Our target is an Asp23/Gls24 family envelope stress response protein from the Terrabacteria group.

Target sequence: MGKPKTLIQAKDLGRIEVSRRVVATIAGHAAAGCYGVVGMAARGLRDGLAERLHRDNMHRGVEVEVREDGIAIALYVIVEFGTRVSEVANNLTSAVRYAVERTLGLPVVEVSVNVQGIHVSGSG

Starting minibinder: SEEEKIIKEIRKELKEMLKELEKLKKDIKSEKVKALIEALIEVITNVLKNIDDIEVELLKYILKDLKDEFKEIKKKVEKANNQ

The predicted pose of the binder on its target:
């Protein structure tokens, strides 16, 4: 009776580690390609930041939680000034859910969008 | 096309990784490490099933993640064999 708890925990940890890394990569790539999104935000970036994280680091703007009923994703983005944030957030949610579910076949039960900054283009 | 050549190479790398993971799974005694191997096999299998629907740039980043996980699993296999 005591062995099943240990085996279940080890199996869950392995699934969590592998899924989290790949999900973050997929989600970050999908989010960065959405209209109105300037780029993913790294922790510590603020107003006047670089235009976006490098393509190699987009996953750093994504937090992933593996739950019993599926995957919860939190996105940290910089949006373009003058876009409708609610519309950008809705499009982000749809695009990220589609990309993760299509690629991995894992259910996405929540997507949250956290706007870390607003970018104003200098070219008018 | 150039994209088709890249996808073909990634598919080959994923299949080779899968073959090695199946060998490691057969020889491993640790249930913890076996679960990690099985998890990685599942992810690679799903990516292969959907590979033609994945944009090439994203597929390159996924491959990098999977290679990194494979390296970590080999370290854990080595550690488990010392116990």
């Amino acid at each position: 009776m005591g062995k099943p708890k240990t085996l279940i925990q080890a199996k869950d940890l392995g699934r969590i580690e592998v899924s989290r890394r790949v999900v973050a990569t997929i989600a970050g790539h999908a989010a960065a390609g959405c209209y109105g999104v300037v780029g993913m935000a790294a922790r510590g970036l603020r107003d006047g930041l670089a235009e976006r994280l490098h393509r190699d680091n987009m996953h750093r703007g994504v937090e992933v939680e593996v739950r019993e009923d599926g995957i919860a994703i939190a996105l940290y983005v910089i949006v373009e000034f003058g876009t409708r944030v609610s519309e950008v957030a809705n499009n982000l949610t749809s695009a990220v859910r589609y990309a993760v579910e299509r690629t991995l076949g894992l259910p996405v039960v929540e997507v949250s969008v956290n706007v870390q900054g607003i970018h104003v283009s200098g070219s008018g | 096309s150039e994209e088709e050549k890249i996808i073909k190479e990634i598919r080959k790398e994923l299949k080779e990784m899968l073959k090695e993971l199946e060998k490691l799974k057969k020889d491993i005694k640790s249930e913890k490490v076996k679960a990690l191997i099985e998890a990685l096999i599942e992810v690679i299998t799903n990516v292969l099933k959907n590979i033609d629907d994945i944009e090439v740039e994203l597929l390159k980043y996924i491959l990098k993640d999977l290679k990194d996980e494979f390296k970590e699993i080999k370290k854990k296999v080595e550690k488990a064999n010392n116990q």

Every structure and every change in binding here was computed, not measured.

## Mutant 1: L58Y

We begin on the binder's third helix with L58Y, where the leucine lay against target residues T25, I26 and H29. Once this replacement was made, the predicted interaction was severely undermined relative to the starting design. The mutant could not be placed reliably on the target, so we have no new contacts to inspect. Probably the site suited a leucine but had no room for a long aromatic side chain.

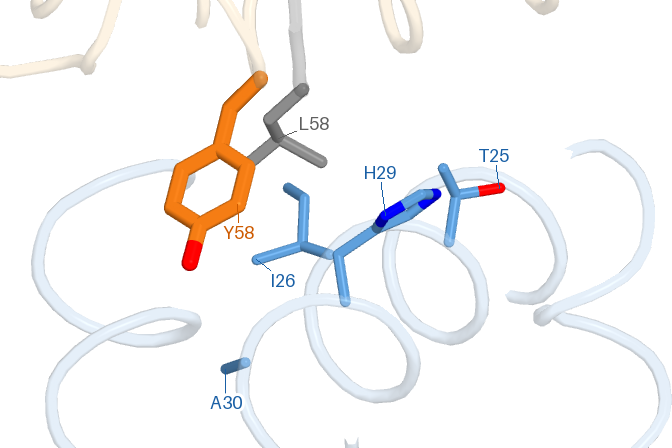
L58Y beside target residues T25, I26, H29 and A30, with the old side chain in gray, the new one in orange and the target's residues in blue. These views use one predicted model apiece and draw its polar contacts as dashes; the text follows the consensus of the predictions, so the two can differ.

## Mutant 2: E31R

Back on the starting design, E31R reversed a charge in helix 2, at a glutamate with no lasting hold on the target. The computed outcome was a wash. The arginine found no partner either, which may explain the indifference, although binder A39 picked up a contact with target G14. The starting design stayed.

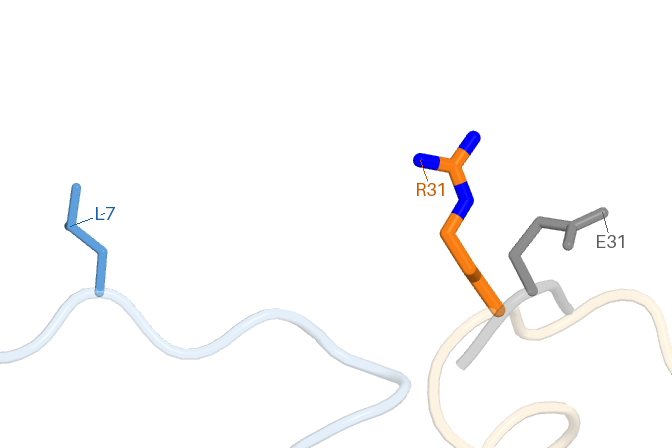
E31R, shown with target residue L7.

## Mutant 3: Y61N

Y61N took away a helix 3 tyrosine that rested against target H29 and the target loop residues R55 and D56. With it in place, the binder was predicted to bind better. Yet the asparagine only grazed target T25, so the contacts alone don't account for the gain. Perhaps the big ring had been an awkward neighbor for that loop. This became the best design so far.

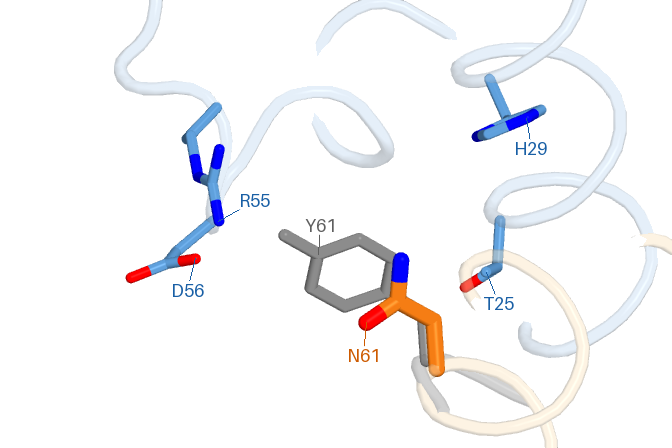
Y61N among target residues T25, H29, R55 and D56.

## Mutant 4: A35Q/L40M/E55F

Next came A35Q/L40M/E55F. In helix 2, A35 sat against target A10 and K11, and L40 brushed target V18, while E55, in a binder loop, hydrogen-bonded to target H29. On this prediction, binding would be far weaker than for the best design so far.

Q35 just reached target D12, M40 still brushed V18, and F55 leaned on H29 without the hydrogen bond. Target R21 gained a salt bridge to binder E69 and lost contact with binder D68. The missing hydrogen bond may have mattered, but we can't single out one replacement.

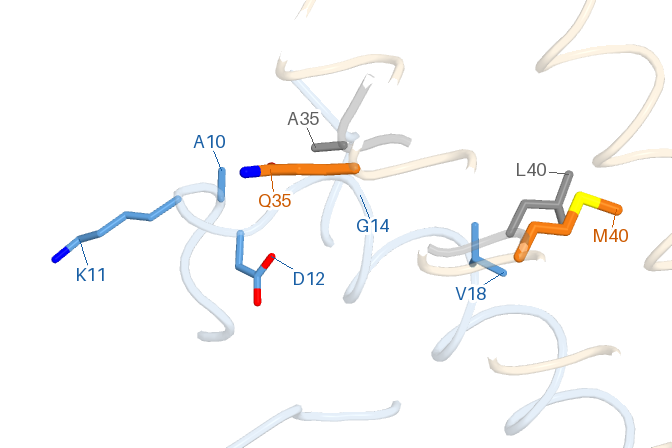
A35Q and L40M with target residues A10, K11, D12, G14 and V18.

## Mutant 5: K32V

K32V changed a helix 2 lysine that only skimmed target A10. For modelled binding, this was unfavorable, and it was dropped. The valine made no consistent contact. So faint a touch hardly explains the loss; valine's branched side chain, a poor fit for helices, may have contributed.

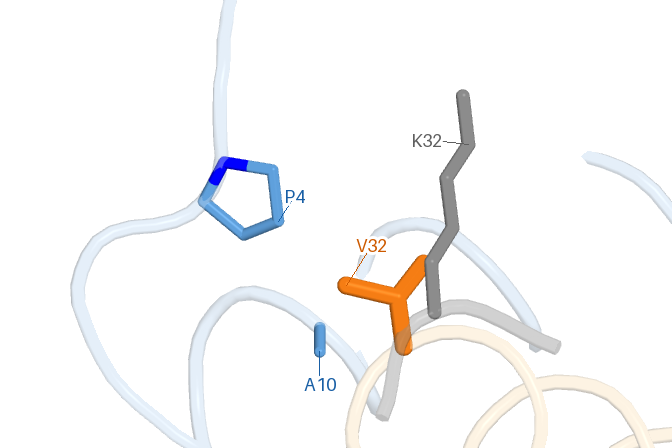
K32V near target residues P4 and A10.

## Mutant 6: E38Y/I54Q/I62W

Now consider E38Y/I54Q/I62W. On the binder, E38 in helix 2 lightly touched target K11, I54 in the loop met target T103, and I62 in helix 3 nestled against target V22 and I26. Carrying these replacements, the binder was greatly impaired in predicted binding, and no trustworthy bound arrangement emerged. Crowding by tryptophan is a reasonable suspect, as is making position 54 polar, but neither was tested alone.

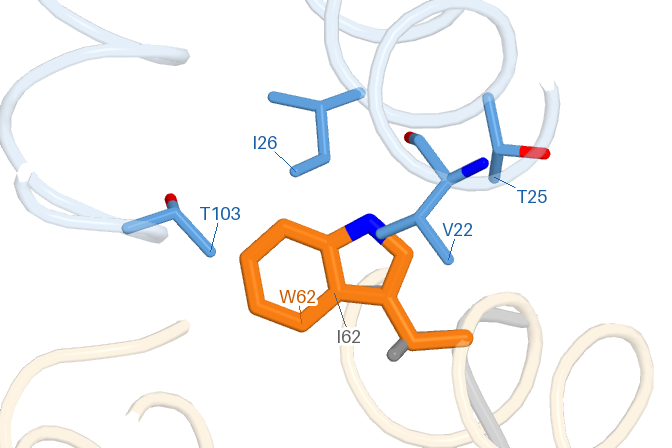
I62W, with the mutant laid onto the earlier design's pose, beside target V22, T25, I26 and T103.

## Mutant 7: L36N

L36N put a polar amide in helix 2, where leucine had covered target G14. Once it was made, the modelled interaction was preserved at about the level of the best design so far. The asparagine kept only a glancing contact with G14, suggesting that close packing there contributed little. The leucine was retained.

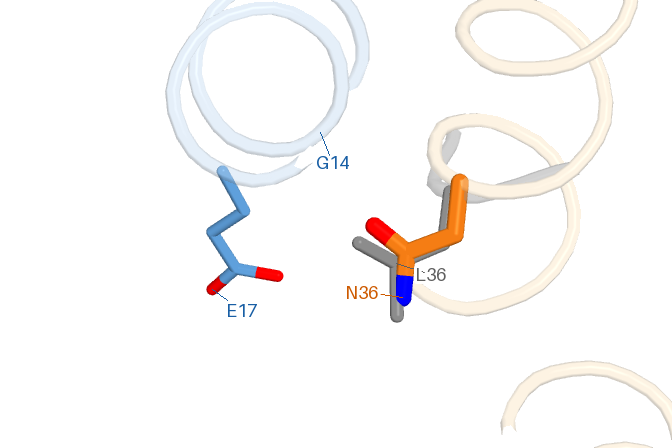
L36N with target residues G14 and E17.

## Mutant 8: L36Y/E38R/D65E

L36Y/E38R/D65E changed that same leucine over target G14, the glutamate at the edge of target K11, and an aspartate in helix 3. That aspartate lay against target R21, formed a salt bridge with it and hydrogen-bonded to target T25. The predicted outcome, compared with the best design so far, was a loss.

Y36 reached target L13 as well as G14, R38 had no regular partner, and E65 still met R21 but made neither polar interaction. Packing shifted elsewhere, and binder E69 formed a salt bridge to R21. Glutamate's extra carbon may have misplaced its charge, though the other replacements could share the blame.

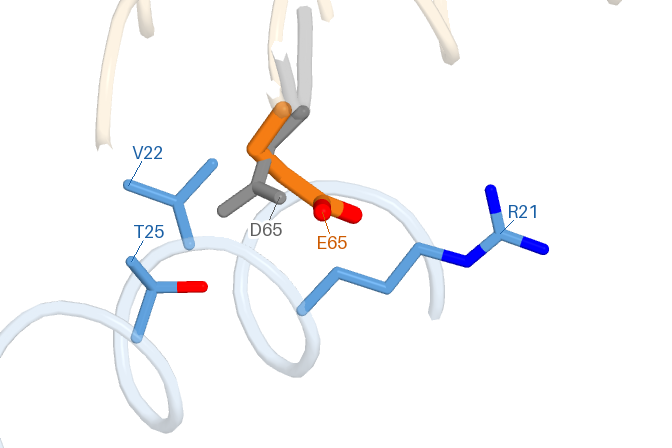
D65E beside target residues R21, V22 and T25.

## Mutant 9: N46R

N46R lengthened a helix 2 residue that touched target L104 and hydrogen-bonded to its backbone. With arginine there, the binder was expected to hold the target better. R46 kept both interactions and extended to target L106, while binder V43 and N50 gained packing against target V22 and T103, respectively. Arginine's long carbon stem likely covered more of the leucine surface while still allowing the hydrogen bond. N46R was carried forward with Y61N.

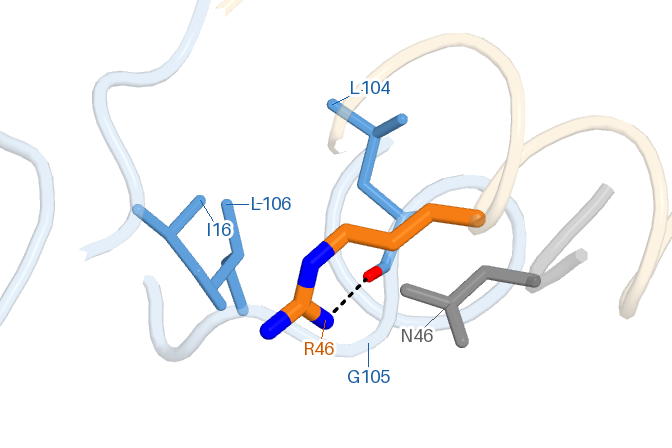
N46R with target residues I16, L104, G105 and L106.

## Mutant 10: E31Y/A39Q/E69K

Then came E31Y/A39Q/E69K. Binder E31 had no stable contact, A39 in helix 2 sat against target E17, and E69 in helix 3 hydrogen-bonded to target S19. On this prediction, the set would make binding much weaker.

Y31 stayed unengaged. Q39 met target I16 and V18 and hydrogen-bonded to the backbone of E17, while K69 gave up S19 and lay against V18. Glutamine may have been too bulky for such a close approach, or lysine unwelcome near target R21. Notice that new contacts did not guarantee a gain.

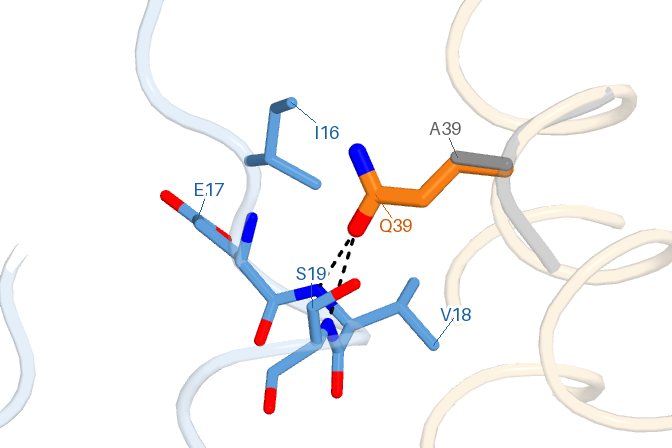
A39Q, with the old binder laid onto the new pose, beside target I16, E17, V18 and S19.

## Mutant 11: I7T/E38Q/A39G

In I7T/E38Q/A39G, neither I7 in helix 1 nor E38 had a persistent contact, while A39 rested on target E17. For predicted binding, the combination was favorable. Q38 brushed target R15, and neither T7 nor G39 engaged the target steadily, so the contacts offer little explanation. Less bulk at position 39, or one fewer negative charge near target E17, might have helped. All three entered the best design so far.

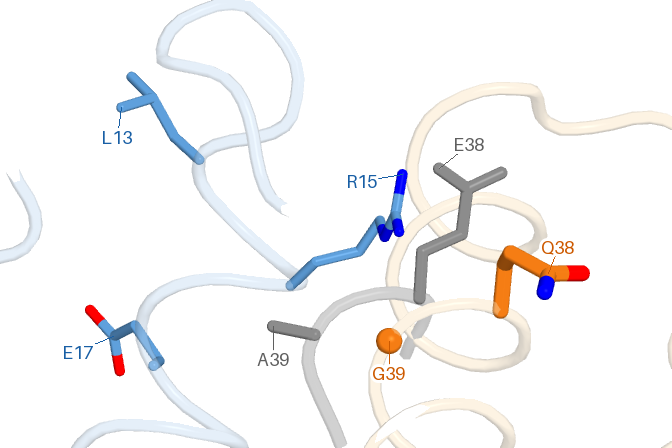
A39G and E38Q near target residues L13, R15 and E17.

## Mutant 12: D27E/D53G/D68I

D27E/D53G/D68I replaced three binder aspartates. D27 in helix 1 had no target partner, D53 at the end of helix 2 lay against target R102 in a salt bridge, and D68 in helix 3 grazed target R21. Carrying this set, the binder was essentially unchanged in computed binding. E27 remained unengaged, and G53 and I68 only skimmed R102 and R21, respectively. The salt bridge was apparently dispensable, unless another replacement compensated. The set was not kept.

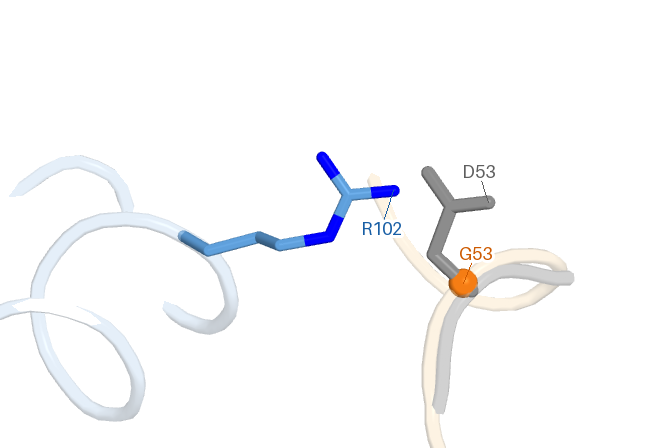
D53G beside target residue R102.

## Mutant 13: D68I

D68I was then tried alone, at the aspartate on the fringe of target R21. Once it was made, the predicted interaction stayed much as in the best design so far. Isoleucine touched R21 just as lightly, suggesting that the charge here counted for little. The aspartate stayed.

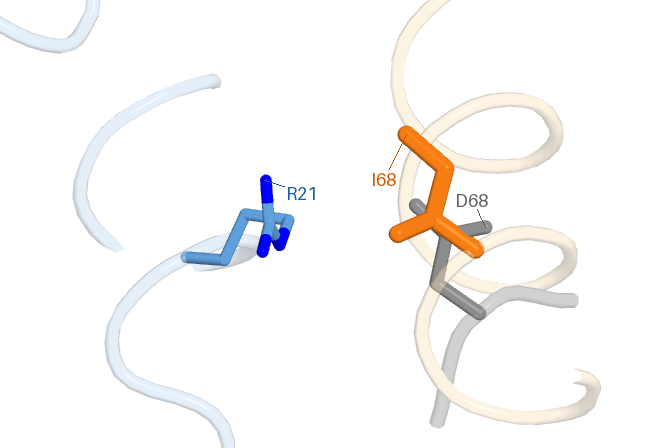
D68I beside target residue R21.

## Mutant 14: L58R

L58R returned to the helix 3 leucine seated against target T25, I26 and H29. The modelled outcome was a heavy loss, with no dependable placement of the binder. Tyrosine and arginine had now both fared badly here. They differ in charge, but both are longer and more polar than leucine, so this site probably called for a compact hydrophobic side chain.

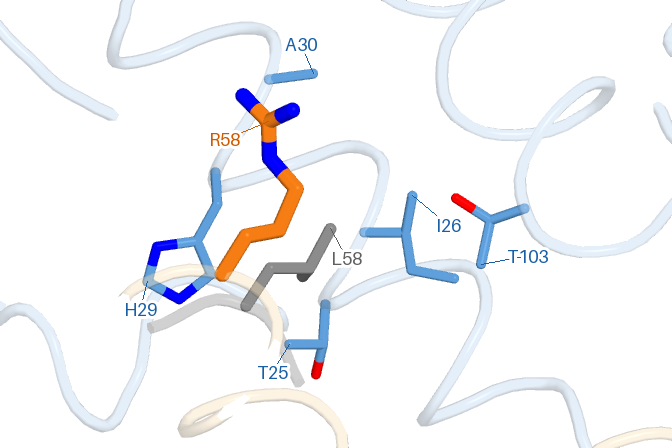
L58R among target residues T25, I26, H29, A30 and T103.

## Mutant 15: A35I

A35I enlarged a helix 2 alanine that by now had no regular contact with the target. With isoleucine in place, the binder was expected to bind about the same. I35 reached target L13, and binder D68 settled against target R21, but this packing was perhaps too peripheral to matter. The best design so far stood.

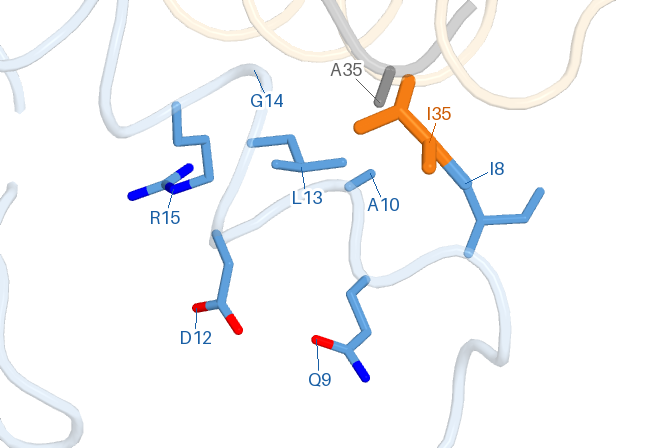
A35I with nearby target residues including A10, L13, G14 and R15.

## Mutant 16: A35I/I54L/D68I

A35I/I54L/D68I changed the unengaged alanine, the loop isoleucine lying against target T103, and the aspartate just touching target R21. On this prediction, binding would be stronger than for the best design so far, and all three were kept.

The binder shifted on the target. I35 brushed target A10 and G14, L54 touched T103 only lightly, and I68 rested against R21. Binder L36 gained contact with target V18, and binder E42 met target R15 in a salt bridge. In exchange, binder V43 left target V18 and V22, and binder R46 lost its hydrogen bond to target L104. Since A35I and D68I had each been neutral alone, the gain presumably came from I54L or from the combination, perhaps through this repositioning.

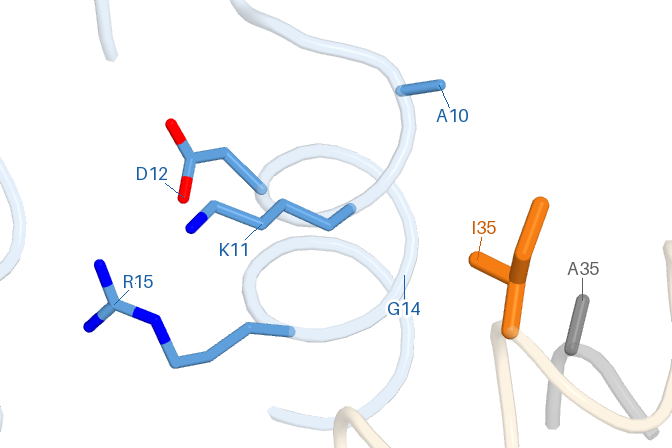
A35I with target residues A10, K11, D12, G14 and R15.

## What this target wants from a binder

That mutant was the best overall. It carried I7T/A35I/E38Q/A39G/N46R/I54L/Y61N/D68I and was predicted to bind far better than the starting design, through a confidently modelled interface.

Final sequence: SEEEKITKEIRKELKEMLKELEKLKKDIKSEKVKILIQGLIEVITRVLKNIDDLEVELLKNILKDLKIEFKEIKKKVEKANNQ

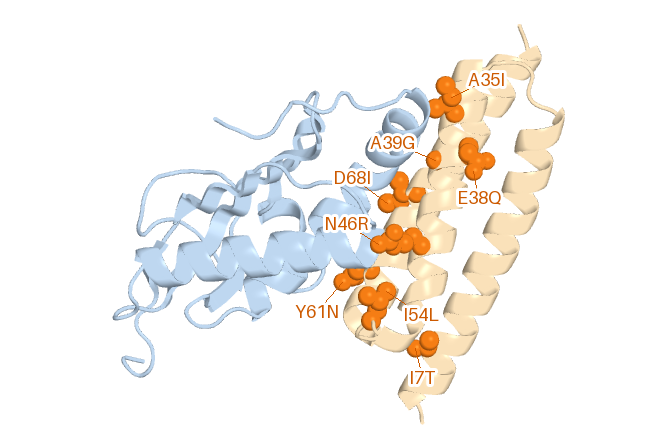
The whole final complex, with the target in pale blue, the binder in pale orange and side chains that differ from the start as orange spheres.

So what did the predictions favor? At the center were medium-sized hydrophobic side chains on binder helices 2 and 3. L58 lay against target T25, I26 and H29, I62 against target V22 and I26, L66 against V22, and L36 and L40 against target V18. The evidence was strongest for L58, whereas position 36 had tolerated asparagine in an earlier design.

Around that center, the predictions favored polar partners. Arginine at binder position 46 combined packing on target L104 with a backbone hydrogen bond, finally to target R102. Binder N50 hydrogen-bonded to the backbone of target R102 and T103, binder E55 to target H29, and binder D65 to target T25. The binder's acids paired with the target's arginines: E42 with R15, E69 and E72 with R21, and the seemingly dispensable D53 with R102. Asparagine was preferred to tyrosine at binder position 61, while G39, I35, L54 and I68 appeared in gains only as parts of combinations.

The predictions argued against long or polar side chains at binder position 58 and against valine at 32. Less certainly, because these came in groups, they also disfavored extra bulk at 39 or 62, a lysine at 69, and giving up the hydrogen bonds at 55 and 65.